Scientist: An arginine with glutamates for neighbours stands out on this helical face of glutamyl-tRNA amidotransferase from Katanobacteria.

The target sequence, possibly a single domain, is: MPYNNNMIRDTIKSDVITALKAGEKEKASFLRVLVSEMQMLELTLKSQNKELTDDDALTVLKKEVKRRKEAIEIYTTAGESNKVLKEESEIAIISEYLPEQIGEDAIKEIVEHVISENPDADFGTIMKAVMAQTKGQADGNIVRNIVQTQLLT

The starting design, a 71-residue minibinder, is: DDEDEDEDEENYYLARRLYYRELWARLASIRALIKTSGGPSPEAIKEFAELLDALDRAEEEMAEFLFDDDR

Predicted structure:
């Protein structure tokens, strides 16, 4: 059986060193944030006799993305454009370590396929089928917008 | 001697761990407050930004501990 080591945390730790050697101080500083989050989770897990897994590391990264998207919502509503840009740049860094996200063009193809196979289906049925087929690798808001657009035409 | 410095590092790490968890809890609380009050007030935005800045500083300080031991 394959072993699950924490390759994600180790990759990020290695990339901190690489960024420091390359003089990329802002990137290195942010990557340290990600490592520290995982180390804090690891301490909690060890108190429960558990080890940090790659699934735990992914959960940390996804939580960091979600919180930054929530900050962007707040800052956009308040007109804080510089803060939005900062949050967006950090999301871009985190995204390098997440599983492949399905691009918008690929989502459109999946939506077209689902609609063509279910010509009588309503919006909710199409959404459910598309979300199941993308398996969480697509933003639900993006999928919703594409489904709405294609059903209107 | 050098053992006193090692104990200071452990106490610092533990204090930063607790502080870090507090910052994340406060971020969650202020975010929820903004959503339930129908929009961000200037005070809520300032506190949110200050917590994010404090988090960045806490992480940078923790990372210095990690890489000073490697050097």
């Amino acid at each position: 059986m394959p072993y699950n080591n924490n390759m994600i945390r180790d990759t990020i730790k290695s990339d901190v060193i690489t960024a420091l050697k390359a003089g990329e101080k802002e990137k290195a500083s942010f990557l340290r944030v990600l490592v520290s989050e995982m180390q804090m989770l690891e301490l909690t897990l060890k108190s429960q006799n558990k080890e940090l897994t790659d699934d735990d590391a992914l959960t940390v990264l996804k939580k960091e993305v979600k919180r930054r998207k929530e900050a962007i919502e707040i800052y956009t509503t308040a007109g804080e454009s510089n803060k939005v840009l900062k949050e967006e740049s950090e999301i871009a860094i985190i995204s390098e370590y997440l599983p492949e996200q399905i691009g918008e063009d690929a989502i459109k193809e999946i939506v077209e396929h689902v609609i063509s196979e279910n010509p009588d289906a309503d919006f909710g049925t199409i959404m459910k089928a598309v979300m199941a087929q993308t398996k969480g690798q697509a933003d639900g808001n993006i999928v919703r917008n594409i489904v709405q657009t294609q059903l209107l035409t | 001697d050098d053992e006193d410095e090692d104990e200071d590092e452990e106490n610092y790490y533990l204090a930063r761990r607790l502080y870090y968890r507090e910052l994340w809890a406060r971020l969650a609380s202020i975010r929820a407050l903004i959503k339930t009050s129908g929009g961000p007030s200037p005070e809520a935005i300032k506190e949110f930004a200050e917590l994010l800045d404090a988090l960045d500083r806490a992480e940078e300080e923790m990372a210095e501990f990690l890489f000073d031991d490697d050097r």

How do they fit together?

Colleague: All the structures and binding effects here are predicted, and none is measured. The binder lays two helices across the site, with its W24 against that arginine, target R67. Binder I34, F48 and L52 cover a hydrophobic patch formed by target A71, I74 and Y75, while binder Y20 and E59 lie near target E37.

Scientist: What does A63D do, late in the binder's second helix?

Colleague: It scores below the starting design, which remains the current lead. Binder A63 rests against target R32. Aspartate might seem a natural partner for arginine, but the variant has no reliably predicted pose. Perhaps the spot is too snug for a carboxylate that needs water around it.

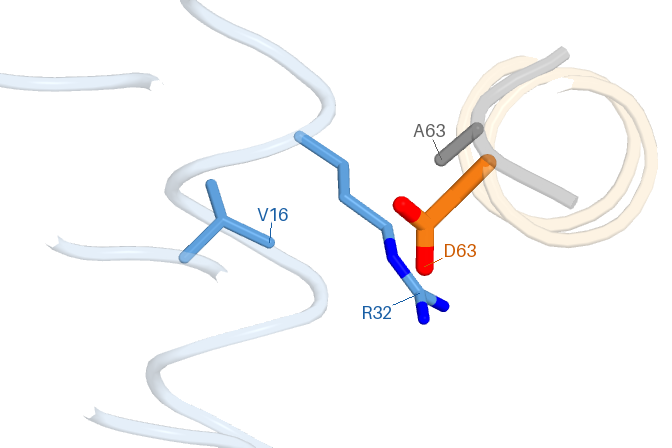
Binder edit A63D beside target V16 and R32, with the old side chain gray, the new one orange and target residues blue. Each close-up shows one of several predicted models, with close polar atoms joined by dashes; the text counts only contacts that most of the models share.

Scientist: And P40T together with E59V?

Colleague: The pair is predicted to diminish binding. Binder P40, in the loop between the helices, touches target T77, and E59 in the second helix lies against target V33. Valine would remove a negative charge near target E37, but the variant's placement is uncertain, and neither edit can be blamed alone.

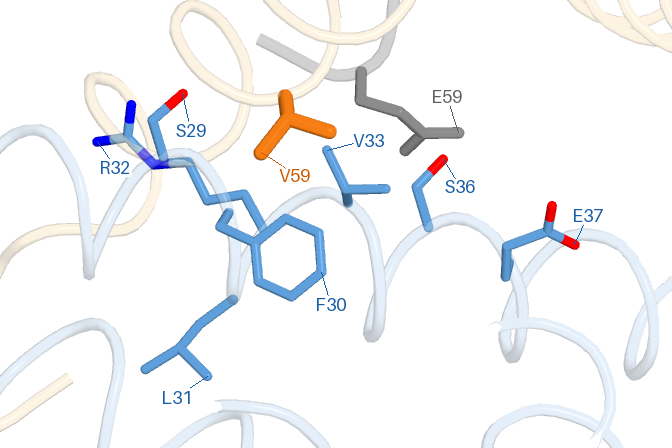
Binder edit E59V, with target residues including V33, S36 and E37.

Scientist: How about W24Y, in the first helix?

Colleague: The modelled interaction gets stronger, and this variant becomes the current lead. Where tryptophan leans on target R67, tyrosine forms a hydrogen bond with it, so a smaller ring with a hydroxyl seems to suit this charged neighbour. Binder A49 also gains contact with target Y75, and binder E59 with target E37.

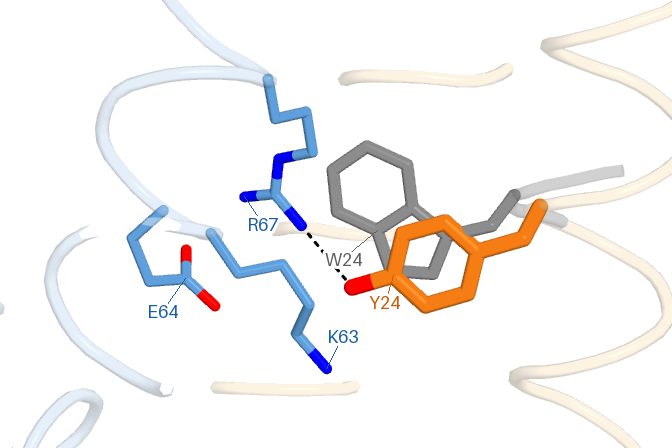
Binder edit W24Y near target K63, E64 and R67.

Scientist: What happens with R17K plus D56P?

Colleague: That variant scores far below the current lead. Binder R17, in the first helix, only grazes target T44, whereas D56 in the second forms salt bridges with target R67 and K86. No dependable pose emerges after the edits. Proline cannot make those bridges and tends to break helices, making it the likelier culprit, though the edits are not separated.

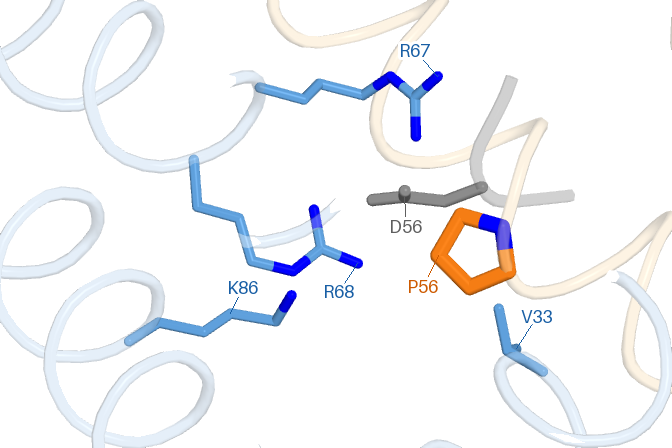
Binder edit D56P with target V33, R67, R68 and K86.

Scientist: Back at binder position 24, what about Y24L?

Colleague: Predicted binding gets weaker, so tyrosine stays. Leucine hardly reaches target R67 and has no hydroxyl to bond with it. Binder D56 also loses its salt bridge to that arginine, and binder E59 its contact with target E37. Hydrophobic bulk alone appears to be a poor substitute.

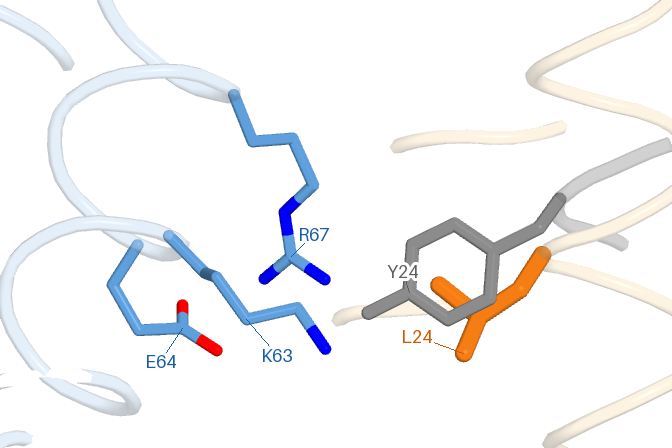
Binder edit Y24L near target K63, E64 and R67.

Scientist: How does A49K fare alongside F67D?

Colleague: Together they are predicted to diminish binding sharply. Binder A49, in the second helix, touches target Y75, and F67 in the tail lies against target R32 and V35. Both edits put charges where nonpolar groups make contact, a plausible cost, but the variant cannot be placed with confidence and either edit could be responsible.

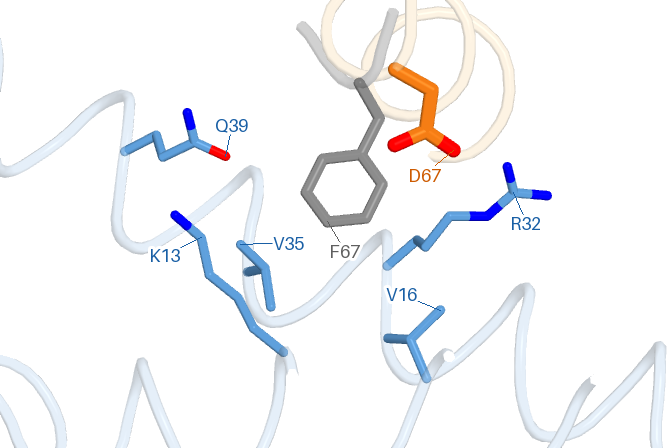
Binder edit F67D, with target residues including R32, V35 and Q39.

Scientist: What does R31H do in the first helix?

Colleague: It scores below the current lead. Binder R31 lies along target E70 and I74, forming a salt bridge with the glutamate. Histidine still touches both but trades the bridge for a hydrogen bond to target E73. Binder K35 gains a bridge to that same E73, while binder M62 loses contact with target M40. These mixed changes offer no clear cause.

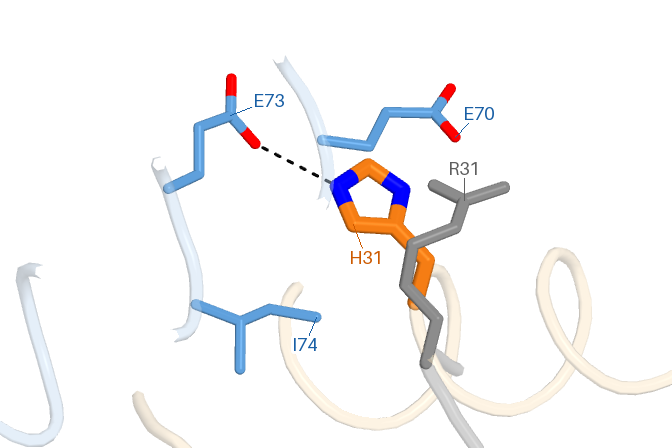
Binder edit R31H beside target E70, E73 and I74.

Scientist: And I34V, a turn further along?

Colleague: The modelled interaction gets weaker. Binder I34 sits against target I74, and with valine the pose becomes uncertain. Valine is only one carbon smaller, which suggests that reach matters on this hydrophobic patch.

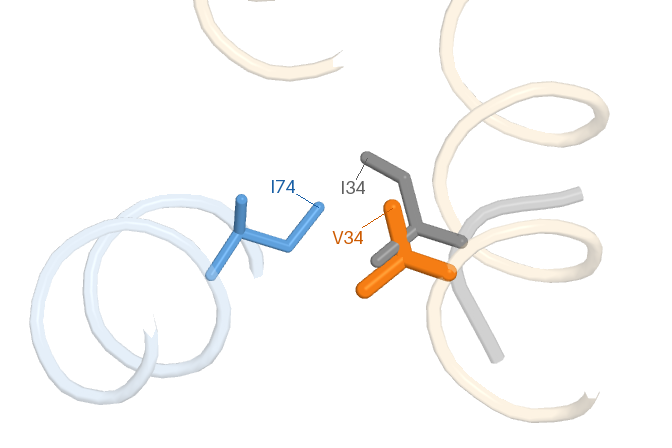
Binder edit I34V next to target I74.

Scientist: What about D70E, in the tail?

Colleague: It scores about level with the current lead and is not kept. Neither acid makes a lasting contact with the target, which fits the result. A salt bridge appears between binder K35 and target E73, without evident benefit.

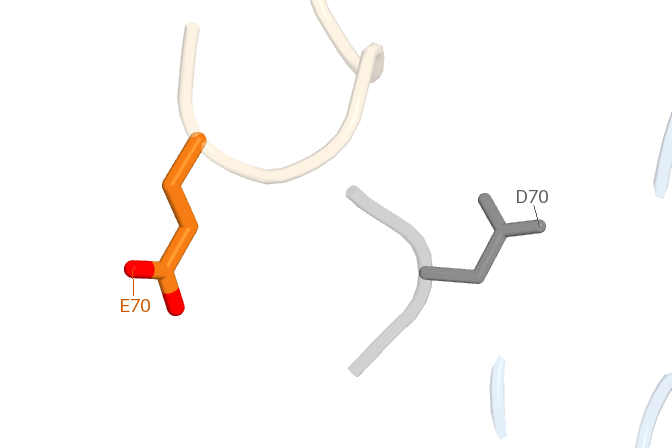
Binder edit D70E, with no target residue close enough to be drawn.

Scientist: Suppose the second helix takes both I45M and L52R?

Colleague: Predicted binding is essentially unchanged, so neither is carried forward. Binder I45 touches target A78, and methionine extends that to I74 and Y75. Binder L52 rests on target Y75, whereas arginine bridges to target E87 but approaches the positive R68. Target R67 gains packing from binder Y24 while losing its contact with L55 and its bridge with D56, and binder A49 leaves target Y75. The gains and losses may cancel.

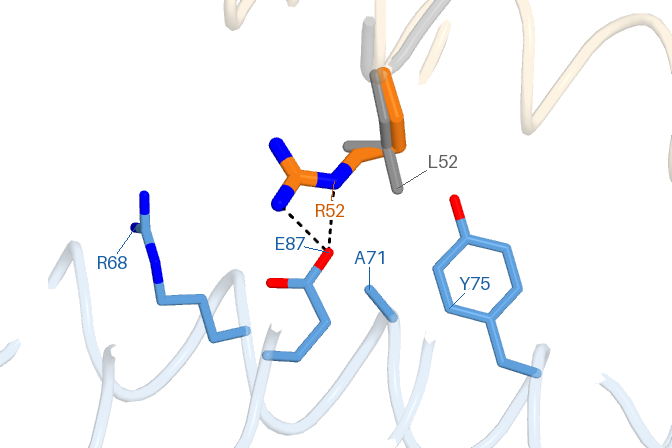
Binder edit L52R among target R68, A71, Y75 and E87.

Scientist: What comes of P40N with L55F?

Colleague: This variant scores below the current lead. The binder's loop proline touches target T77 and A78, while asparagine has no settled partner. In the second helix, phenylalanine meets target R67 just as leucine does. Binder I45 gains target I74, but binder R31 loses it, and binder F48 loses target Y75. A looser loop could explain this, although the larger ring might also disturb the fit.

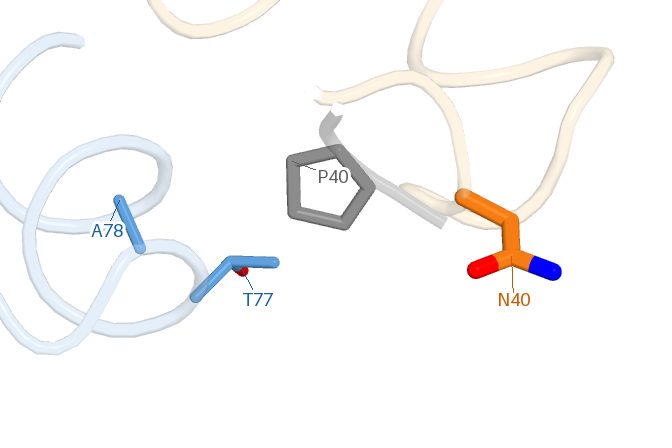
Binder edit P40N beside target T77 and A78.

Scientist: And R31V?

Colleague: The modelled interaction holds about steady, and the current lead keeps its arginine. Valine retains the contact with target I74 and gives up target E70 entirely. That salt bridge therefore looks dispensable, and its loss alone is unlikely to explain the histidine result.

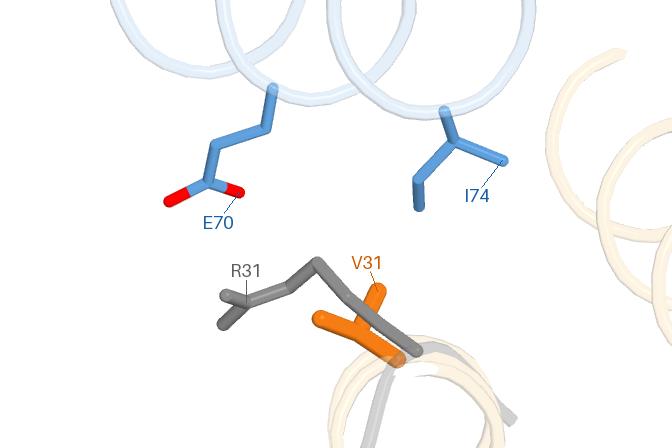
Binder edit R31V with target E70 and I74.

Scientist: What does Y20D do in the first helix?

Colleague: It is predicted to diminish binding greatly. In the current lead, binder Y20 lies against target M40, and with aspartate there is no trustworthy pose. The edit removes a broad packing surface and probably brings a negative charge near target E37, either of which could hurt.

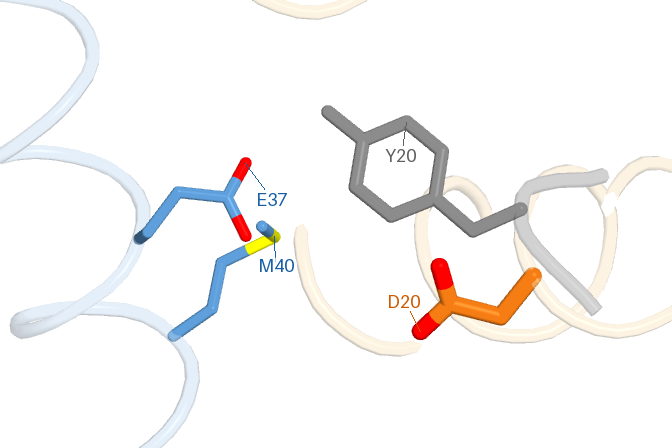
Binder edit Y20D near target E37 and M40.

Scientist: How about Y20R combined with L52M?

Colleague: The pair is predicted to boost binding greatly, and both edits enter the current lead. Binder R20 keeps the contact with target M40 and adds a salt bridge to E37, as befits a long chain with a positive tip. At binder position 52, flexible methionine meets target R67 and A71 in place of Y75. Binder Y24 trades its hydrogen bond for packing against target K63 and R67, and binder L27 also reaches that arginine. The credit belongs to the edits jointly.

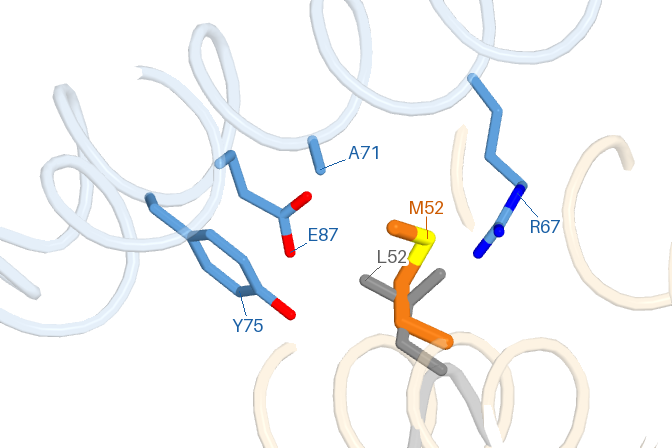
Binder edit L52M among target R67, A71, Y75 and E87.

Scientist: From there, what about R20A?

Colleague: It scores below the current lead, so arginine stays. Alanine holds neither target E37 nor M40. Binder L27 also loses target R67, while binder R17 gains a hydrogen bond to target T44. This supports a contribution from binder R20, though it does not show how much of the previous gain comes from L52M.

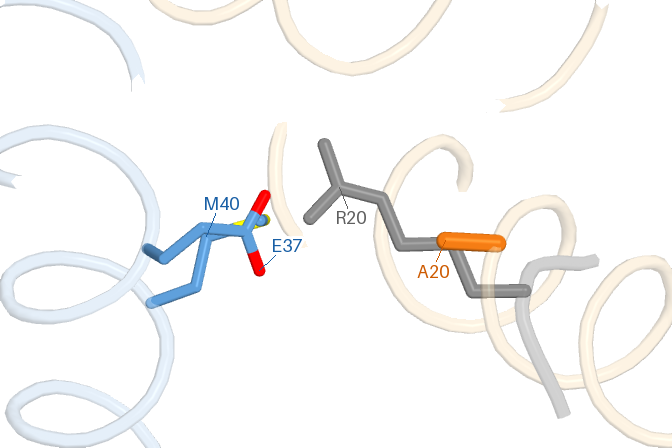
Binder edit R20A near target E37 and M40.

Scientist: And E59Q, in the second helix?

Colleague: The modelled interaction gets stronger, and the edit joins the current lead. Binder E59 bridges to target R67 but sits close to two target acids, E37 and E64. Glutamine keeps the packing against target V33 and E37 and forms hydrogen bonds with E64 and R67. A neutral amide can both donate and accept, so it probably relieves repulsion while still serving both partners. Binder R17 also gains target M40, although binder Y24 and L27 leave target R67, and binder K35 loses a bridge to target E73.

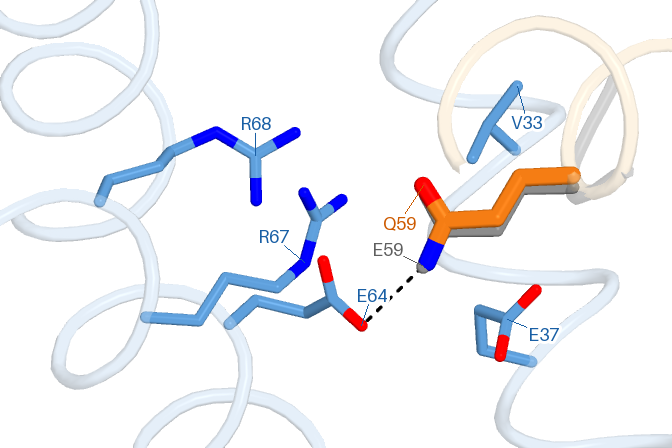
Binder edit E59Q with target V33, E37, E64, R67 and R68.

Scientist: What does A49I do in the same helix?

Colleague: It scores about the same and is not adopted. Alanine already touches target Y75 and K83, and isoleucine adds E80. Binder D53 gains a bridge to target K83, and target R67 regains binder Y24 but loses M52. Extra contacts need not mean stronger predicted binding.

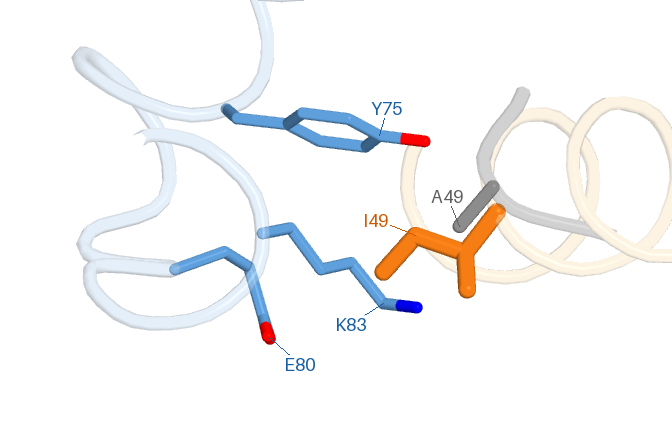
Binder edit A49I beside target Y75, E80 and K83.

Scientist: Which design comes out best overall?

Colleague: The one carrying Y20R, W24Y, L52M and E59Q. It scores far above the starting design, and its interface is predicted with confidence.

Its sequence is: DDEDEDEDEENYYLARRLYRRELYARLASIRALIKTSGGPSPEAIKEFAELMDALDRAQEEMAEFLFDDDR

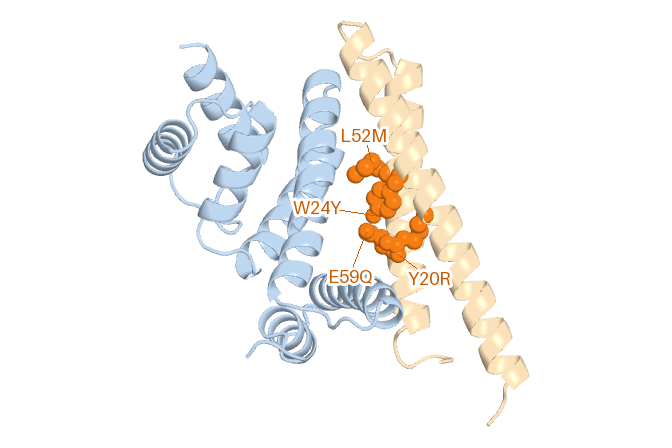
The whole final complex, with the target pale blue, the binder pale orange and the side chains that differ from the start as orange spheres.

Scientist: So what does this target want from a binder?

Colleague: In the charged middle of the site, the predictions favor a long, positive side chain at binder position 20, reaching target E37 and M40, and a neutral amide at 59, linking target E64 and R67. Binder M52 and L55 lie against that arginine, and D56 bridges to it and to target K86. Tyrosine is the preferred residue of those tried at binder position 24, although it has no steady contact in the final model.

On either side, they favor nonpolar packing. Binder I34, F48 and A49 cover the patch at target A71, I74 and Y75, with binder P40 and I45 on nearby T77 and A78. At the other end, binder M62, A63, L66 and F67 line the target helix running from R32 to M40. Binder position 31 accepts arginine or valine against target I74, but histidine does less well.

The predictions argue against aspartate at binder positions 20 and 63, leucine at 24 and shortening I34. On the less certain evidence of paired edits, they also disfavor proline within the second helix, replacing the loop's P40, and charges at binder positions 49 and 67.